Reshaping a nanobody against NifZ

The target is NifZ from Magnetospirillum gryphiswaldense: MVEAEASELYGPPAFEPGEKVHSIREIRNDGTYPGLAMGEFLIHRGDVGYVKSVGTYLNRFYVYAIDFVDRGMLVGMRTHEIESLEQPQ

The starting binder is a nanobody: QVQLVESGGGLVQAGGSLRLSCAASGSVSRIESMGWYRQAPGKERELVAAINLIFGPTYYADSVKGRFTISRDNAKNTVYLQMNSLKPEDTAVYYCAAALKDEKDLYWGQGTQVTVSS

In silico complex, binder last:
Amino acid sequence: MVEAEASELYGPPAFEPGEKVHSIREIRNDGTYPGLAMGEFLIHRGDVGYVKSVGTYLNRFYVYAIDFVDRGMLVGMRTHEIESLEQPQ
Amino acid sequence: QVQLVESGGGLVQAGGSLRLSCAASGSVSRIESMGWYRQAPGKERELVAAINLIFGPTYYADSVKGRFTISRDNAKNTVYLQMNSLKPEDTAVYYCAAALKDEKDLYWGQGTQVTVSS
Repeated sequence: MVEAEASELYGPPAFEPGEKVHSIREIRNDGTYPGLAMGEFLIHRGDVGYVKSVGTYLNRFYVYAIDFVDRGMLVGMRTHEIESLEQPQ
Repeated sequence: QVQLVESGGGLVQAGGSLRLSCAASGSVSRIESMGWYRQAPGKERELVAAINLIFGPTYYADSVKGRFTISRDNAKNTVYLQMNSLKPEDTAVYYCAAALKDEKDLYWGQGTQVTVSS
């Protein structure tokens, strides 16, 4: 595969299971969640969740299963869509 | 250990729709993720859409968001790519790909041609 878009799997996941994160993007239903209308908000910017598990899309990008506890939803998020709330210091 | 067979390609006018299918056989219980790449003449193969089969989320390249939808049939080990509002720029060979647990290399289908006329 030529490098139109770089693989993330050259290194370890940016977030680990159990880590507290928040969304830095608004996420809308793209048809994946059939109980909601197309285009309805799934996740608002700033929503807090916890990493439940880590998987991939075709061994190219990490996808994080985020438990957004206040919404009662498990949502797959990309690395650039979330930010750690745990202090690196 | 996994075979992937694409179907559904063809010639369509701009603005039209096509639905691609990819049927998986063999060691299908080991598949973690499936999806679609495409390659136009003289260009690099690019990831178009993917689904993680373990917890279900989907990925789309920006160029196809809102127009293409990847889905799966739970009973048939098949993924689909619904392509709406097709543009001449979508013309390419579309390849199904699968990632198996604990294997770094992808499994590939033979490809199906999609041609969008203006």

Residues are numbered sequentially along each chain, without an antibody numbering scheme. All structures and shifts in binding described here are computed, and none has been checked by experiment.

The site centers on the NifZ strand and loop running from Thr56 to Phe61. The target's Leu58 sits among binder Ser33, Tyr37, Ala50, Ala97, Ala99 and Leu106, while CDR2 lies across the target's Tyr57 and Val63. Binder Glu32 and Asn52 hydrogen-bond to the backbone of NifZ Thr56, and the CDR3 backbone bonds to NifZ Asn59.

1. A99M in CDR3 is expected to lower affinity sharply. Binder Ala99 packs against NifZ Leu58, and with methionine there the complex has no reliable pose. The longer side chain probably takes up room that the leucine needs. The starting sequence remains the working design.

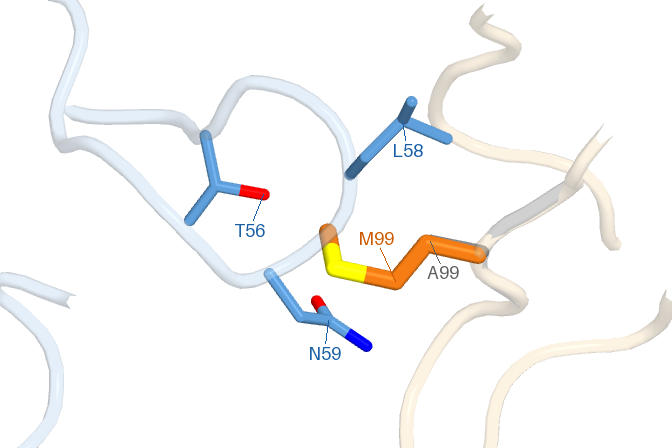
A99M, overlaid on the earlier pose beside NifZ Thr56, Leu58 and Asn59, with the old side chain gray, the new one orange and target residues blue. Throughout, dashed lines are the polar contacts of just the one model drawn; the text goes by what most predictions agree on, which may be fewer bonds.

2. The I54T candidate, changed in CDR2, is predicted to bind more weakly than the working design. Neither side chain touches the target consistently. Nearby, binder Phe55 picks up NifZ Ser53 and Val54, and binder Ser33 loses NifZ Tyr57. An indirect effect on the loop is possible, but the contacts offer no clear explanation. Ile54 stays.

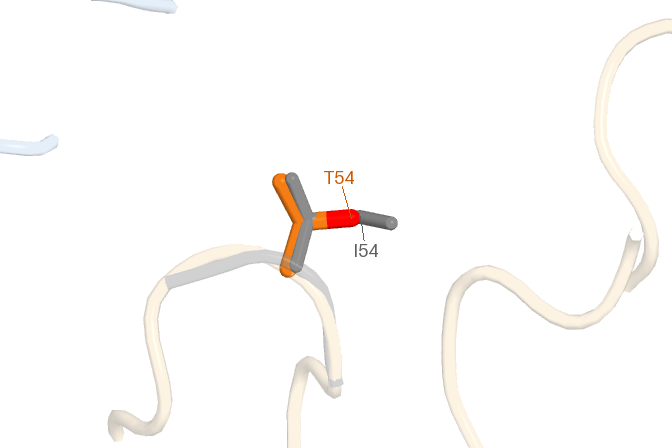
I54T, with no target residue near enough to be drawn.

3. S33L/E103K brings a large predicted loss of affinity. Binder Ser33, in CDR1, packs against NifZ Tyr57 and Leu58 and hydrogen-bonds to the latter's backbone, while Glu103, in CDR3, bonds through its own backbone to NifZ Asn59. The candidate has no dependable pose. Leucine cannot supply the serine's hydroxyl, but the simultaneous charge reversal prevents assigning blame here. Both changes are dropped.

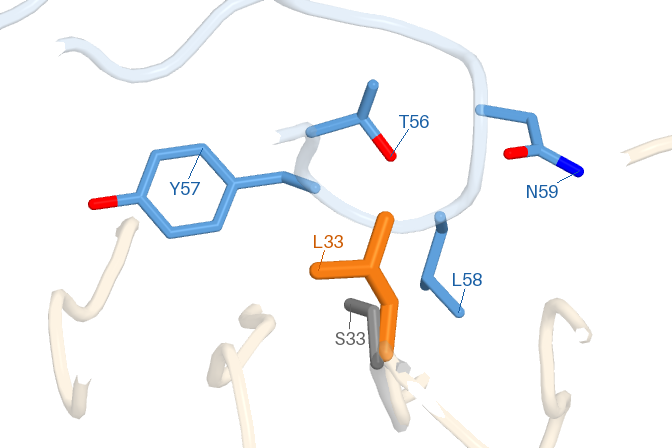
S33L, overlaid on the earlier pose, with NifZ Thr56, Tyr57, Leu58 and Asn59.

4. Compared with the working design, the binder carrying N52F/F55W in CDR2 shows a steep fall in computed affinity. Phe52 keeps the asparagine's packing on NifZ Tyr57 and Val63 but loses its bond to the Thr56 backbone. Binder residue 55 leaves NifZ Val63, Tyr64 and Ala65 for a patch including Ile27, Thr32 and Tyr33, and binder Pro57 loses NifZ Tyr57 and Val63. The two larger rings seem to rearrange the loop, and the new contacts do not compensate. Neither is kept.

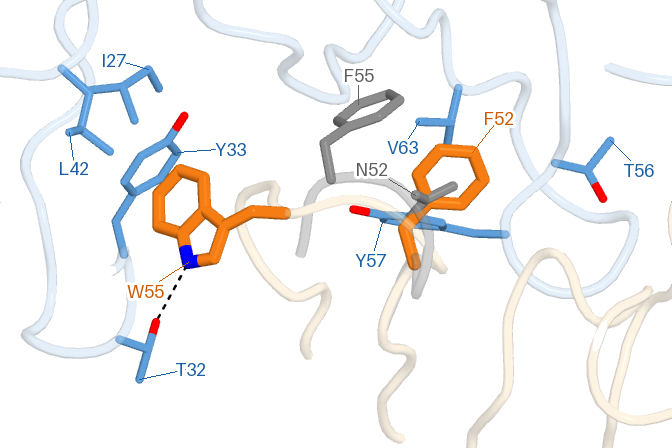
N52F/F55W, with the old binder overlaid on the new pose, near NifZ Ile27, Thr32, Tyr33, Thr56, Tyr57 and Val63.

5. When Y59V is introduced into CDR2, modelled binding weakens. Valine keeps the tyrosine's contacts with NifZ Tyr57 and Phe61 and adds Val63, but the pose shifts. Binder Tyr60 gains NifZ Asp30, while Glu32 loses its bond to NifZ Thr56 and Ser33 its packing on NifZ Leu58. Valine may be too short to meet this surface without moving the binder. The working design stands.

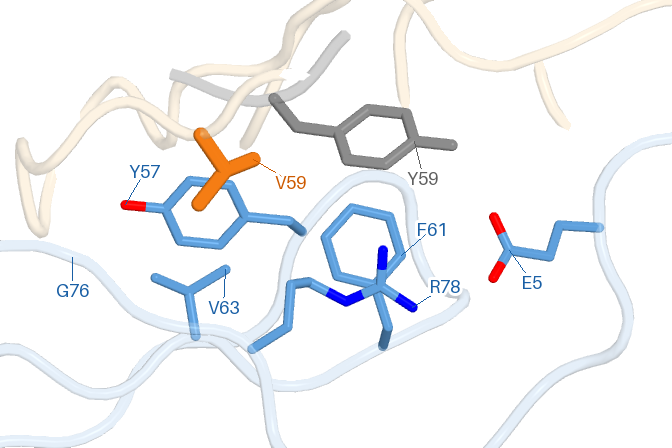
Y59V with NifZ Tyr57, Phe61, Val63 and Arg78.

6. E32Y in CDR1 is expected to reduce affinity substantially. Binder Glu32 hydrogen-bonds to the backbone of NifZ Thr56, and the tyrosine candidate yields no trustworthy pose. A rigid ring presumably cannot place a polar group where the flexible carboxylate reaches. Glu32 is retained.

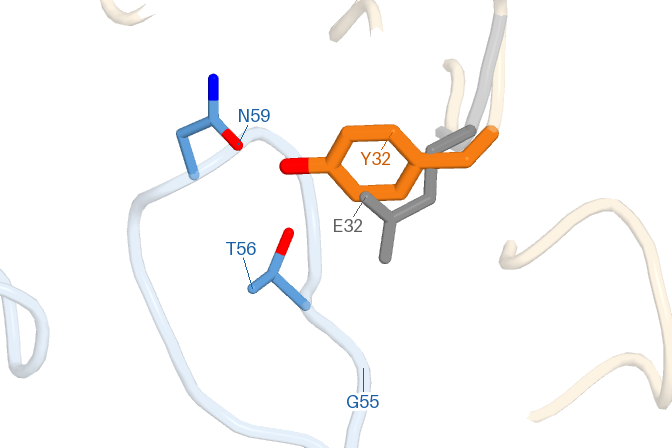
E32Y, overlaid on the earlier pose, with NifZ Gly55, Thr56 and Asn59.

7. For T58N/Y59L in CDR2, predicted binding is stronger than that of the working design. Binder Thr58 bonds to NifZ Asp30, Thr32 and Tyr57, whereas Asn58 makes just a backbone bond to Asp30. Leu59 preserves the packing on NifZ Tyr57 and Phe61 and adds Arg78. The binder's Gly56 backbone gains a bond to NifZ Tyr33, although its Pro57 loses NifZ Tyr57 and Val63. Leucine may fit the aromatic pair better than the shorter valine, but the two changes cannot be credited separately. This becomes the working design.

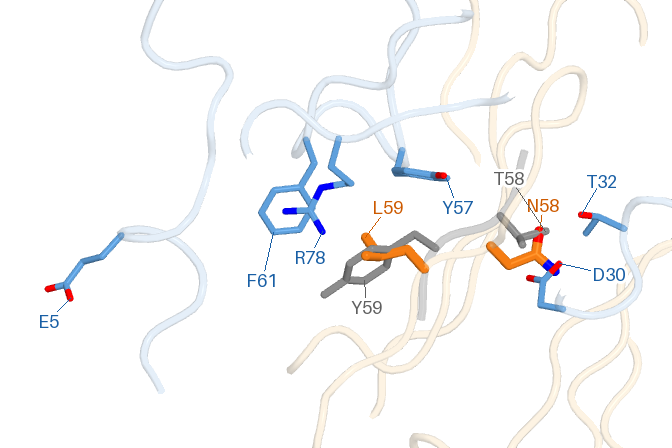
T58N/Y59L with NifZ Asp30, Thr32, Tyr57, Phe61 and Arg78.

8. F55L in CDR2 gives a predicted gain in affinity. Binder Phe55 rests on NifZ Val63 and Ala65, and leucine keeps both while also reaching Leu74 and Gly76. A smaller, more flexible hydrophobic group appears to settle better onto this nonpolar strand surface. The change is carried forward.

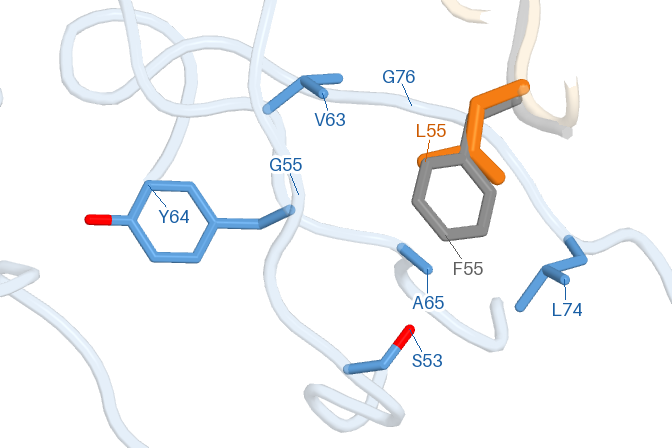
F55L with NifZ Val63, Ala65, Leu74 and Gly76.

9. Against the working design, the binder with S33L alone shows a large loss of computed affinity. No reliable pose remains to replace the serine's packing on NifZ Tyr57 and Leu58 and its backbone-directed hydrogen bond. This change could therefore account for the third candidate's result without E103K. The position seems to need a small, polar side chain, and Ser33 stays.

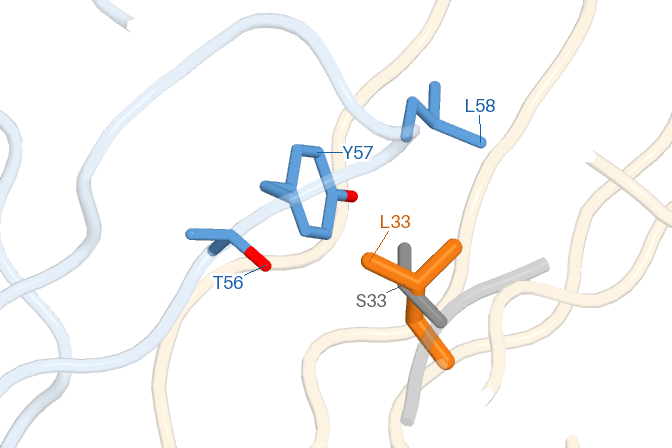
S33L with NifZ Thr56, Tyr57 and Leu58.

10. With G56K in CDR2, modelled binding is greatly weakened. Lysine preserves the glycine's backbone bonds to NifZ Tyr33 and Gly76, packs against Thr32 and Tyr33, and bonds to the Thr32 backbone. However, binder Leu55 loses NifZ Leu74 and Gly76. Glycine may allow a loop shape that a side chain strains, at a cost outweighing the added contacts. The change is discarded.

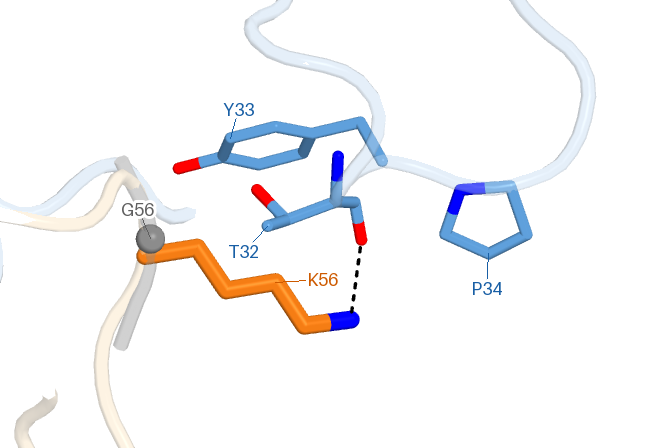
G56K with NifZ Thr32, Tyr33 and Pro34.

11. L55V/G56R is expected to lower affinity. Arg56 makes the same contacts as the lysine, around NifZ Thr32 and Tyr33, and Val55 holds NifZ Val63, Ala65 and Gly76 but not Leu74. Binder Leu47 also loses NifZ Phe61, and Leu59 loses NifZ Arg78. The result fits a preference for glycine, though it neither separates the changes nor explains why the loss is milder than with G56K. Neither is adopted.

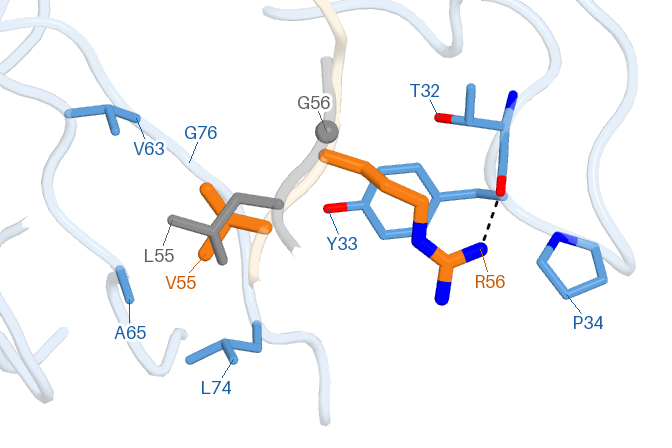
L55V/G56R with NifZ Thr32, Tyr33, Val63, Ala65, Leu74 and Gly76.

12. The P57F candidate is predicted to bind more tightly than the working design. Binder Pro57, in CDR2, touches NifZ Ile27 and makes a backbone bond to NifZ Tyr57. Phenylalanine instead packs among the target's Tyr33, Tyr57, Val63, Ala65, Leu74, Val75 and Gly76, taking over Val63, Ala65 and Leu74 from binder Leu55. Binder Asn58 gains bonds to NifZ Thr32 and Tyr57. Covering this broad hydrophobic patch with one ring is the likely benefit, even though binder Glu46 now lies near the like-charged NifZ Glu3. Phe57 joins the working design.

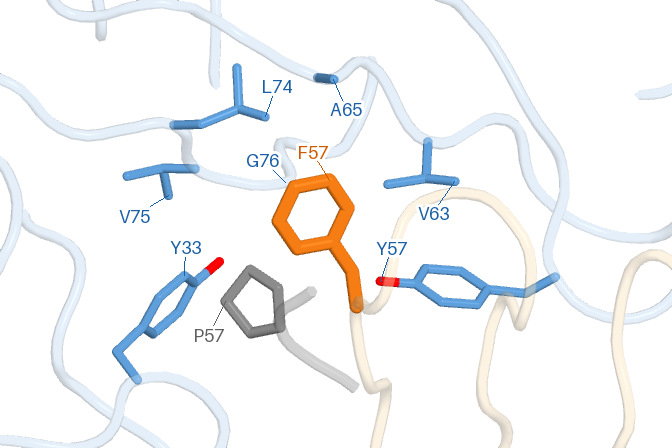
P57F, with the old binder overlaid on the new pose, among NifZ Tyr33, Tyr57, Val63, Ala65, Leu74, Val75 and Gly76.

13. L59K produces a marked drop in predicted affinity. Binder Leu59 packs against NifZ Val2, Tyr57 and Phe61. Lysine keeps the two aromatics and forms a salt bridge with NifZ Glu5, but loses Val2 and brings its charge close to the target's Arg78. The bond from binder Asn58 to NifZ Thr32 also disappears. Repulsion and the cost of partly burying a charge probably outweigh the salt bridge. Leu59 stays.

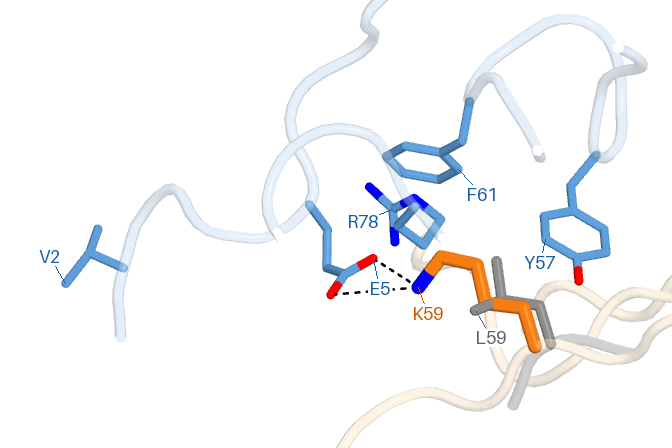
L59K with NifZ Val2, Glu5, Tyr57, Phe61 and Arg78.

14. Relative to the working design, the N52D binder shows much lower computed affinity. Asn52 bonds to the NifZ Thr56 backbone and packs on Tyr57 and Val63, while aspartate keeps only Tyr57. Binder Glu32 loses its bond to Thr56 too. Aspartate has nearly the same shape but is charged and cannot donate a hydrogen bond, so the amide seems to matter, consistent with the loss of the same bond in N52F/F55W. Asn52 is kept.

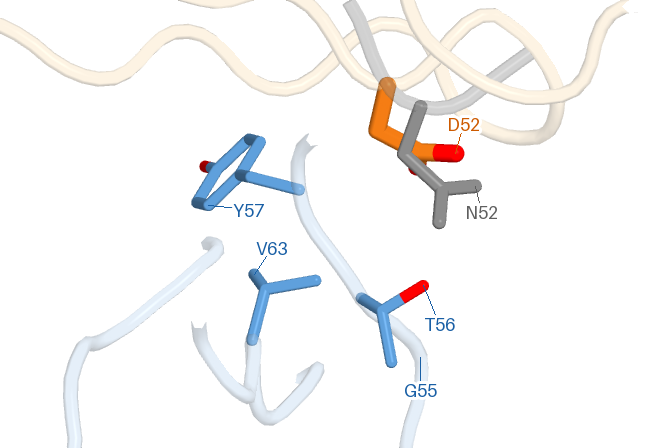
N52D with NifZ Gly55, Thr56, Tyr57 and Val63.

15. When G35L is introduced into CDR1, predicted binding is severely weakened. Binder Gly35 only grazes NifZ Leu58, yet leucine here leaves no credible pose. As with A99M, added bulk probably fills the space that receives the target's leucine. Gly35 remains.

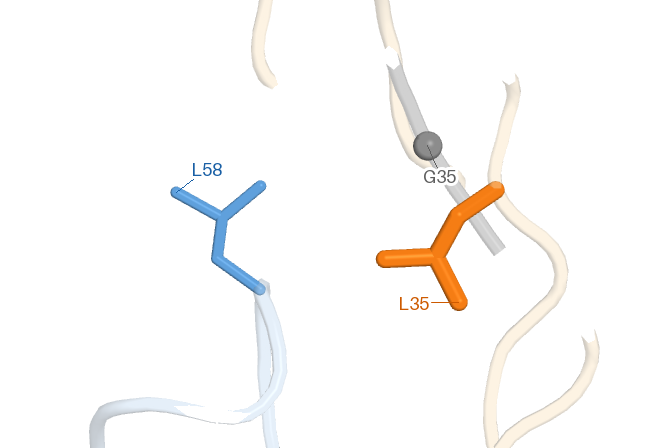
G35L, overlaid on the earlier pose, beside NifZ Leu58.

16. L55I is expected to lower affinity. With Phe57 in place, binder Leu55 merely brushes NifZ Ser53, Val54, Gly55 and Val63. Isoleucine packs on Val63 and Ala65, but binder Phe57 loses NifZ Tyr57 and Asn58 loses its bond to NifZ Thr32. Branching close to the backbone may unsettle these neighbors. The change is not taken up.

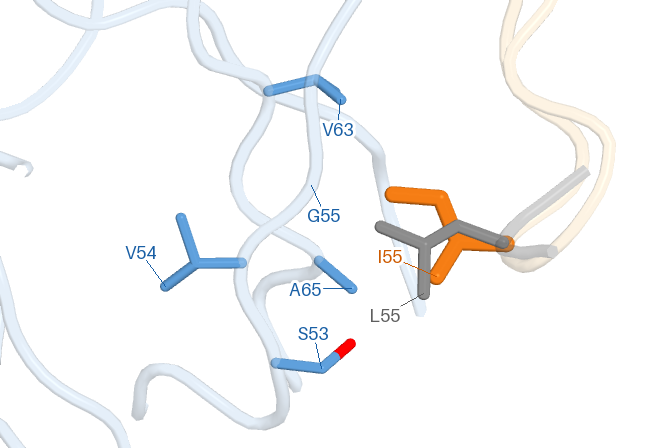
L55I with NifZ Ser53, Val54, Gly55, Val63 and Ala65.

The best design overall carries F55L/P57F/T58N/Y59L, all in CDR2. It has a confidently modelled interface and is predicted to bind far better than the starting nanobody: QVQLVESGGGLVQAGGSLRLSCAASGSVSRIESMGWYRQAPGKERELVAAINLILGFNLYADSVKGRFTISRDNAKNTVYLQMNSLKPEDTAVYYCAAALKDEKDLYWGQGTQVTVSS

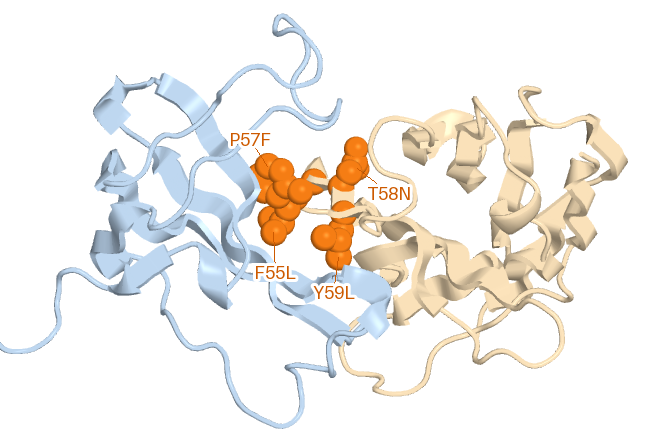
The final complex, with NifZ pale blue, the binder pale orange and side chains that differ from the start as orange spheres.

The predictions favor a binder that leaves room for NifZ Leu58, with small residues at binder positions 33, 35 and 99. They also favor keeping polar partners for the target's exposed backbone: binder Glu32 and Asn52 for Thr56, and Ser33 for Leu58.

In CDR2, the preferred arrangement is an aromatic ring at 57 on the patch around NifZ Tyr33, Val63 and Leu74, preceded by leucine at 55 and glycine at 56, with Ile54 retained. Leucine at 59, introduced together with Asn58, supplies uncharged packing against NifZ Tyr57 and Phe61. The predictions argue against bulk around the target's Leu58, charge at binder positions 52, 56 or 59, and beta-branched side chains at 55 or 59. Extra contacts appear to be worth little when they disturb the ones next door.